# Shaping a minibinder against a bacterial DNA-binding protein

A tyrosine on a loop marks one edge of an otherwise largely helical site on this target, a bacterial DNA-binding protein or one domain of it. A 65-residue minibinder faced the site with its first and third helices.

Target sequence: MKRAKENGLRWLRQAEHNFQVAKKHIKDNDFSDVCFMAEQTAQVALKAFLYFKGERFVNVHSVTELIKRIGESSENFIALLEMATKLDQYYIPTRYPDALAGNVIPAEVYKREQAKEAIEIAQKILDLVKTKMRGK

Starting binder: MSLKEAFFELQDFTQENFDEFLHAYSDEDIGREIYRRARGLGQSDEEARYLARFFVRYFRLLRSH

Modelled complex:
């Protein structure tokens, strides 16, 4: 119980770091990196919540699947599912396997508007996780 | 194992050891560790080099704020 809460807070700090970096780097025009970091923010934040509640092995990489795993016991998270599917598009290995095989995703695939939206969605998920970890 | 599956394993590994990768490892350390681990997961030399460069870039960005 106490170790689970400490582990969850450690993962939350990871998510917060990713988020701060994503917001700072939007000015660098590397919007694909920003979108990926925003997806990582949400993924890690949701893992932080699950570990905080006592989960032992969270090897899920989809933001949508993590929200579903949190489940119906938290209607606030379920309300974010549609936005979560947009973040899942930015998780390169699930959408563009060829990018991992040595192909680079062109910068023009990701625009400033997409990066801003990804940041906004990540902010909502991060804030909800922080609220739930405090109120429980 | 596929390249995608290896990426998932390496991502889990870096998330579990985030503070070390962020604060203690150099770019060279990250590259060497990811390459070695990718090869251990059965990835080709080319695939392991790609994965190493990906995570080096990722942590370089994370350190630059």
């Amino acid at each position: 119980m106490k170790r689970a809460k400490e582990n969850g807070l450690r993962w939350l700090r990871q998510a917060e770091h990713n988020f701060q970096v994503a917001k700072k780097h939007i000015k660098d025009n590397d919007f694909s990196d920003v979108c990926f970091m925003a997806e990582q923010t949400a993924q890690v934040a949701l893992k932080a919540f699950l570990y905080f509640k006592g989960e032992r092995f969270v090897n899920v990489h989809s933001v949508t699947e993590l929200i579903k795993r949190i489940g119906e016991s938290s209607e606030n998270f379920i309300a974010l599912l549609e936005m979560a599917t947009k973040l899942d598009q930015y998780y390169i290995p699930t959408r563009y396997p060829d990018a991992l095989a040595g192909n680079v995703i062109p910068a023009e695939v990701y625009k400033r508007e997409q990066a801003k939206e990804a940041i906004e969605i990540a902010q909502k998920i991060l804030d909800l996780v922080k609220t739930k970890m405090r109120g429980k | 194992m596929s390249l995608k599956e290896a990426f998932f394993e390496l991502q889990d590994f870096t998330q579990e050891n985030f503070d070390e990768f962020l604060h203690a490892y150099s770019d060279e350390d990250i590259g060497r560790e990811i390459y070695r681990r990718a090869r251990g997961l059965g990835q080709s030399d080319e695939e392991a080099r790609y994965l190493a460069r990906f995570f080096v870039r990722y942590f370089r960005l994370l350190r630059s704020h």

All structures and binding effects described here were predicted by computer, and none was measured. Each variant was built on, and compared with, the best design so far. Swaps always refer to the binder.

## Variant 1: Gln11Tyr + Leu22Asn

In the binder's first helix, Gln11 had hydrogen-bonded to target Gln40 and Tyr91, while Leu22 rested on target His17. The modelled interaction became much weaker.

The new tyrosine kept the Gln40 bond but lost Tyr91, and the asparagine only grazed His17. A bulky ring may have fitted this polar spot poorly, though either swap could have been responsible.

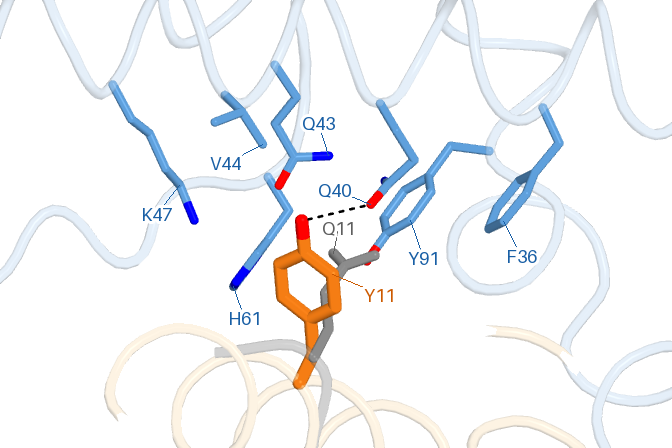
Gln11Tyr near target Gln40, His61 and Tyr91, with the old side chain gray, the new one orange and target residues blue. In every panel, a dashed line is a polar contact in that particular model; the description keeps to bonds found in a majority of the models.

## Variant 2: Glu16Phe + Phe18Lys + Leu22Tyr + Arg57His

Binder Glu16 had only brushed the target, Phe18 and Leu22 both touched target His17, and Arg57, in the third helix, formed a salt bridge with target Asp33. Together the swaps sharply weakened the modelled interaction.

Position 16 gained packing on target Trp11, Tyr51 and Phe57. However, both His17 contacts disappeared and the salt bridge became a hydrogen bond, losses that probably outweighed the gain.

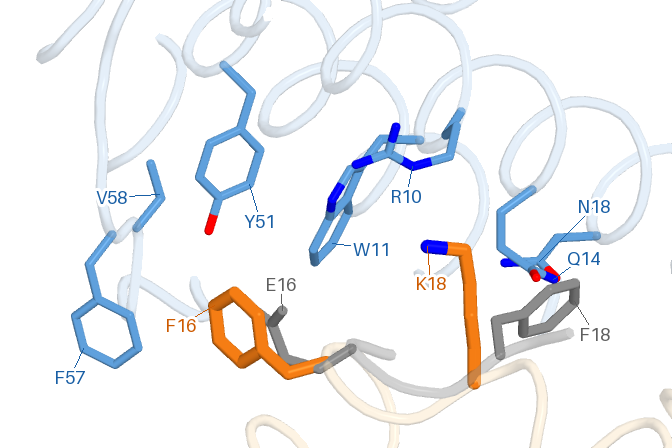
Glu16Phe and Phe18Lys beside target Trp11, Gln14, Tyr51 and Phe57.

## Variant 3: Leu61Met + His65Leu

Binder Leu61 had lain against target Asp33, and the terminal His65 against target Val21 and Lys24. The modelled interaction grew stronger, and both swaps were carried forward.

Methionine also reached target His25, while leucine spread across target His17, Gln20, Val21 and Lys24. Broader nonpolar contact along this helix plausibly explained the pair's gain.

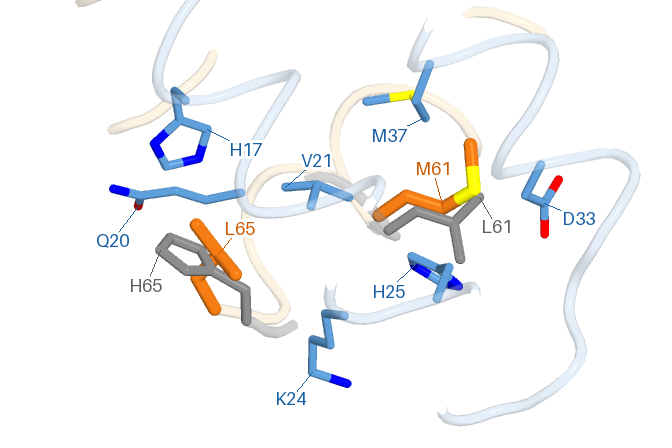
His65Leu and Leu61Met near target His17, Val21, Lys24, His25 and Asp33.

## Variant 4: Leu3Phe + Leu65Gln

Binder Leu3 had no lasting contact, whereas Leu65 covered the patch around target Val21. This pair gave a weaker modelled interaction.

The phenylalanine reached target Tyr96, but the glutamine left Val21 and merely skimmed its neighbours. A polar amide was probably a poor cover for that patch.

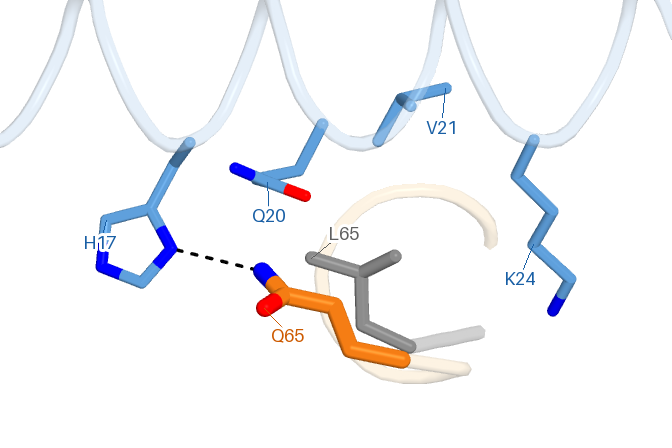
Leu65Gln beside target His17, Gln20, Val21 and Lys24.

## Variant 5: Arg57Phe + Leu65Phe

Binder Arg57 had paired with target Asp33, and Leu65 lay over target Val21 and its neighbours. With both aromatic, the modelled interaction was far weaker.

The ring at 57 touched Asp33 without balancing its charge, and the ring at 65 kept only target Gln20 and Val21. Either loss could have mattered.

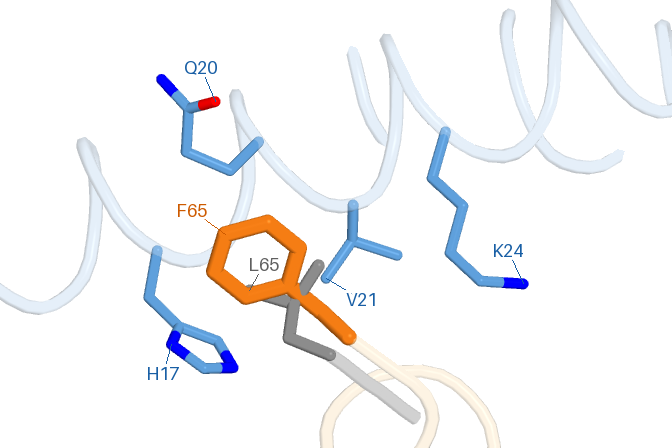
Leu65Phe beside target His17, Gln20, Val21 and Lys24.

## Variant 6: Glu16Ile + Phe18Gln

Binder Glu16 had contacted target Arg10 and Trp11, and Phe18 leaned on target Gln14 and His17. The modelled interaction hardly changed, so neither swap was kept.

Isoleucine made only glancing contact, while glutamine gave up His17 and hydrogen-bonded to Gln14. The new bond may have offset the lost packing.

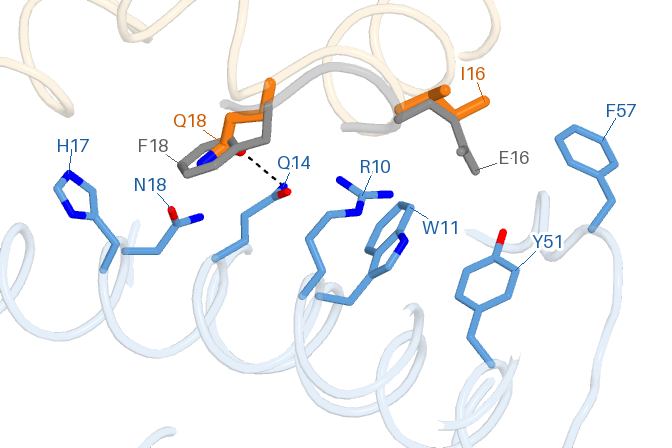
Phe18Gln and Glu16Ile near target Arg10, Trp11, Gln14 and His17.

## Variant 7: Lys4Gln + Phe8Arg

Binder Lys4 had touched target Pro93, and Phe8 sat against target His61, Tyr91 and Pro93. A stronger modelled interaction made this the best design so far.

The glutamine had no stable partner, and the arginine retained only His61 and Tyr91. Arginine can lie flat against aromatic rings, but the contacts did not explain the improvement.

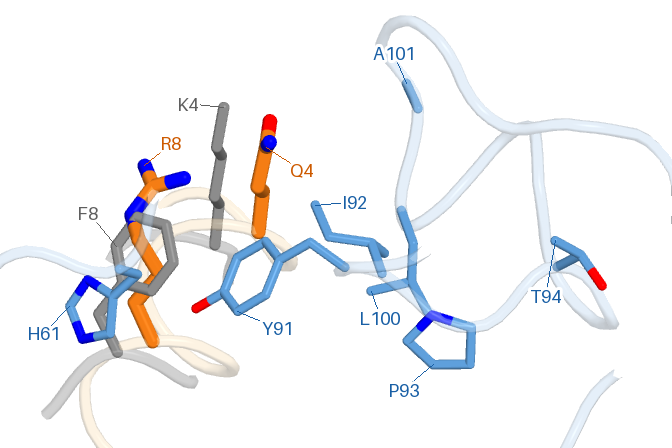
Phe8Arg and Lys4Gln near target His61, Tyr91 and Pro93.

## Variant 8: Arg8Glu + Phe18His + Tyr50Ser + Phe54Glu

Binder Arg8 had rested on target His61 and Tyr91, Phe18 on target Gln14 and His17, Tyr50 on target Leu100, and Phe54 on target Phe36. The modelled interaction held about level, and the swaps were dropped.

Glu8 added a hydrogen bond to Tyr91, and His18 kept only Gln14. Ser50 bonded to the backbone of Leu100, and Glu54 moved onto that residue. New polar bonds perhaps compensated for lost aromatic packing.

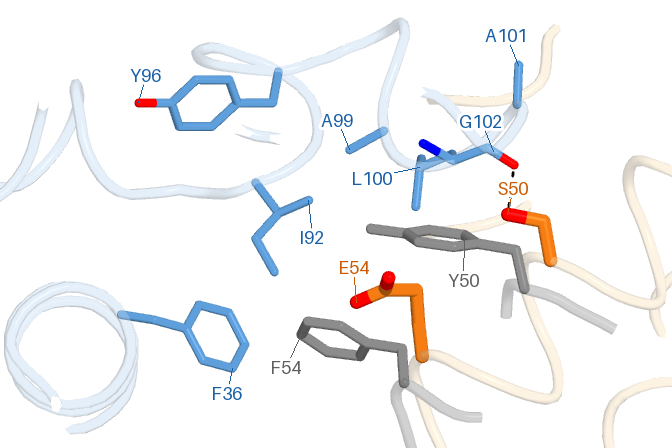
Tyr50Ser and Phe54Glu near target Phe36, Tyr96 and Leu100.

## Variant 9: Gln11Trp + Met61Val

Binder Gln11 had hydrogen-bonded to target Gln40, Gln43 and Tyr91, while Met61 spanned target His25, Asp33 and Met37. The modelled interaction weakened drastically.

The binder could no longer be placed reliably, so no new contacts could be read. Tryptophan may have been too large for its polar site, or valine too short for its span.

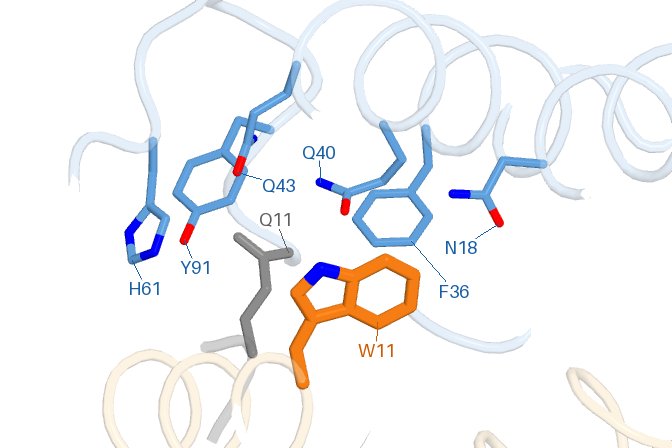
Gln11Trp among target Phe36, Gln40, Gln43 and Tyr91.

## Variant 10: Gln15Phe + Ser64Val

Binder Gln15 had hydrogen-bonded to target Gln40, Gln43 and Lys47, and Ser64 to target His25. The result was a much weaker modelled interaction.

Phenylalanine lay on target Trp11 and Val44, and valine on target Lys24. Neither side chain can hydrogen-bond, and packing apparently could not replace those links.

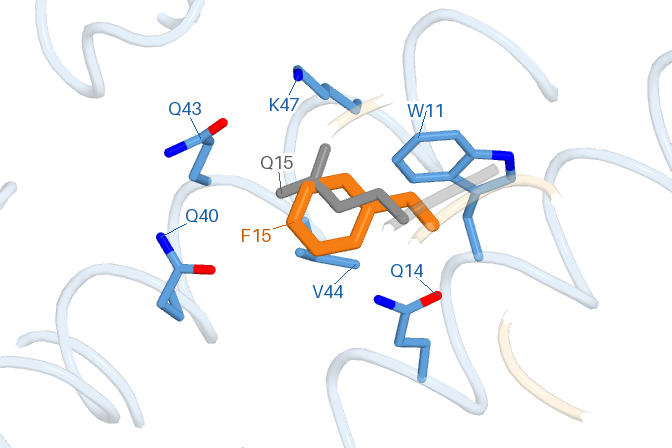
Gln15Phe among target Trp11, Gln40, Gln43, Val44 and Lys47.

## Variant 11: Gln4Glu + Gln15Glu

Binder Gln4 had no regular partner, while Gln15 joined target Gln40, Gln43 and Lys47. The strength of the modelled interaction stayed much the same, and neither swap was retained.

Glu4 grazed target Thr94. Glu15 lost the glutamine bonds and formed a salt bridge with Lys47, but binder Asp12 lost its own bridge to that lysine. One acid seemed simply to displace another.

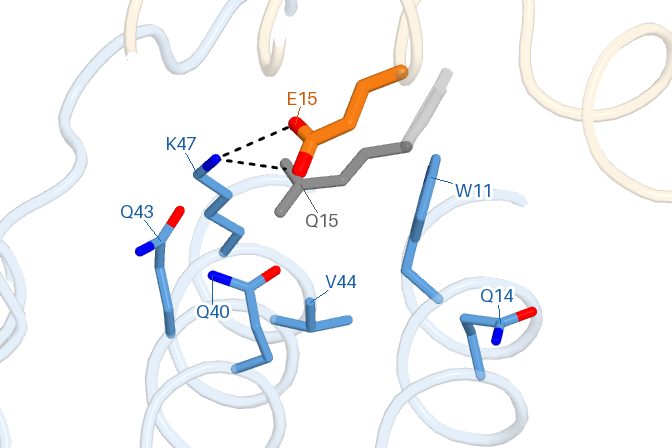
Gln15Glu near target Trp11, Gln40, Gln43 and Lys47.

## Variant 12: Arg8Tyr + Arg57Met

Binder Arg8 had lain against target His61 and Tyr91, and Arg57 bridged to target Asp33. Replacing both weakened the modelled interaction.

Tyrosine kept the same two partners, whereas methionine found none. The missing charge pair was the more visible loss, although the swaps were not tested separately.

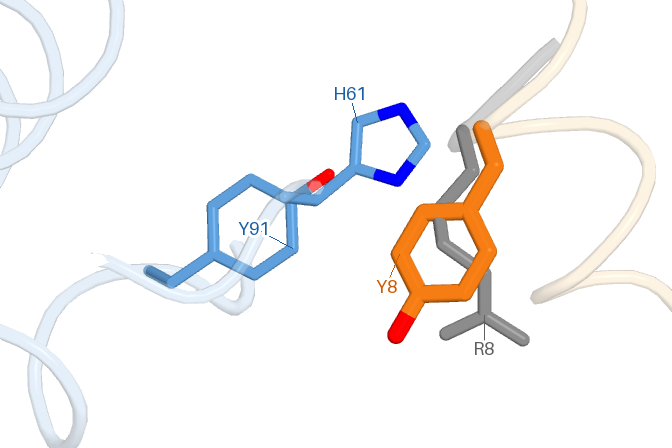
Arg8Tyr beside target His61 and Tyr91.

## Variant 13: Gln11Leu + Arg57Asn

Binder Gln11 had bonded to target Gln40, Gln43 and Tyr91, and Arg57 to target Asp33. Here the modelled interaction came out far weaker.

Leucine still touched Gln40 and Tyr91 but offered no hydrogen bonds, and the short, neutral asparagine lost Asp33. Removing polar links from both helices was the likely cost.

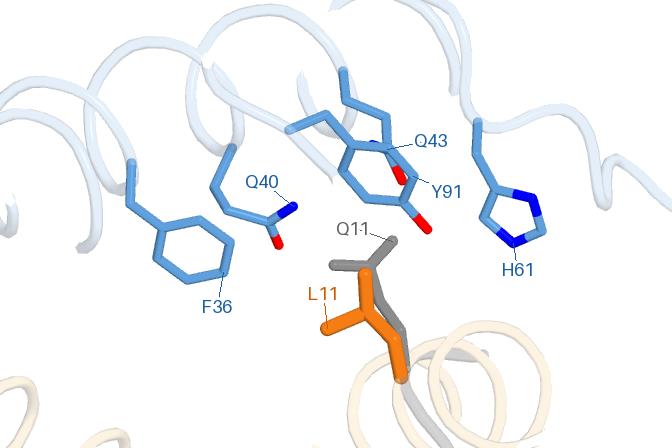
Gln11Leu among target Gln40, Gln43 and Tyr91.

## Variant 14: Leu3Phe + Glu46Asp

Binder Leu3 had just brushed target Leu100, and Glu46 made no consistent contact. The modelled interaction was essentially unchanged, so the swaps were set aside.

Phenylalanine settled on target Pro93 and Leu100, and aspartate skimmed target Tyr96. Extra contact at this rim apparently counted for little.

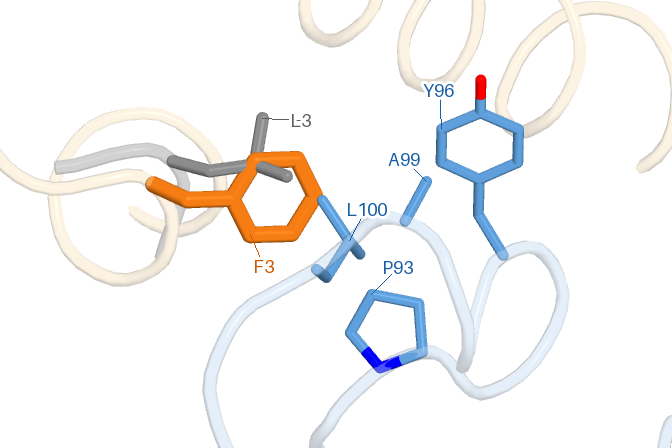
Leu3Phe near target Pro93, Tyr96 and Leu100.

## Variant 15: Leu3Phe + Arg8Phe + Phe18Trp + Met61Leu

Binder Leu3 had grazed target Leu100, and Arg8 touched target His61 and Tyr91. Phe18 covered target Gln14 and His17, and Met61 target His25, Asp33 and Met37. The combination left the modelled interaction weaker.

Phe3 reached target Tyr96, positions 8 and 18 kept their partners, and Leu61 lost Met37. Two swaps reversed earlier accepted changes, which may have contributed, but the contacts singled out no cause.

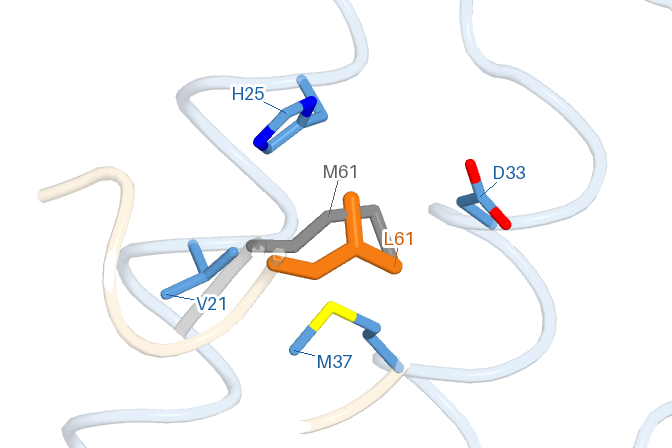
Met61Leu near target Val21, His25, Asp33 and Met37.

## Variant 16: Leu3Phe + Leu10Ile + Gln11Glu + Phe18Tyr

Binder Leu3 had lightly touched target Leu100, and Leu10 had no steady partner. Gln11 bonded to target Gln40, Gln43 and Tyr91, and Phe18 rested on target Gln14 and His17. The modelled interaction strengthened, and all four swaps were kept.

Phe3 met target Tyr96, while Ile10 still lacked a partner. Glu11, shaped much like glutamine, preserved all three hydrogen bonds despite the nearby negative charge of target Glu39. Tyr18 left His17 but bonded to target Asn18. Adding a polar link while preserving the others may have helped, though no swap could be credited alone.

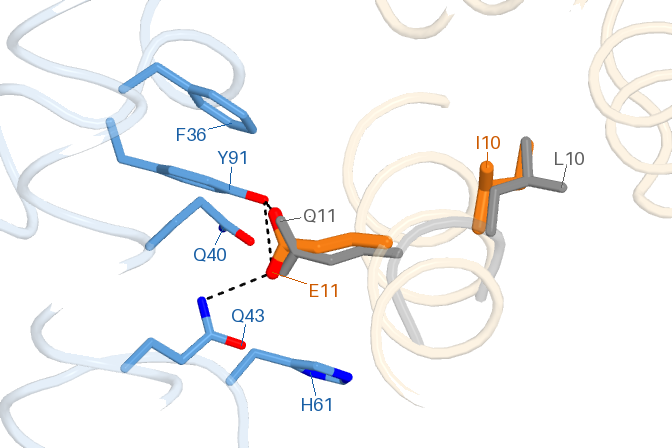
Gln11Glu and Leu10Ile near target Gln40, Gln43 and Tyr91.

## What this target wants from a binder

Variant 16 was the best design overall, with a confidently predicted interface and a much stronger modelled interaction than the start.

Final binder: MSFQEAFREIEDFTQENYDEFLHAYSDEDIGREIYRRARGLGQSDEEARYLARFFVRYFRMLRSL

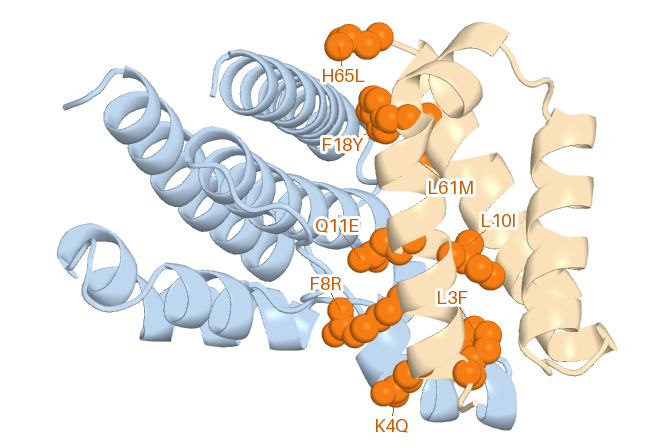
The final complex, with the target pale blue, the binder pale orange and side chains that differ from the start as orange spheres.

The predictions favored a polar centre on the binder's first helix: glutamine or glutamate at 11 and 15, facing target Gln40, Gln43, Tyr91 and Lys47. Binder Asp12, never swapped, paired with Lys47. On the third helix, they favored Arg57 opposite target Asp33.

Around these links, the best model placed binder Arg8 on target His61 and Tyr91, Met61 near target His25, and Leu65 over target Val21. Binder Phe7, Phe54 and Tyr58 packed on target Phe36, and binder Leu62 on the Val21 patch. Position 18 tolerated several side chains and ended as a hydrogen-bonding tyrosine, while Phe3 showed no consistent benefit.

The predictions argued against aromatic or nonpolar residues at 11 and 15, against losing the positive charge at 57, and against glutamine or phenylalanine at 65. Because swaps always came in groups, these preferences remain inferences, best supported where the pattern recurred, as at positions 11 and 57.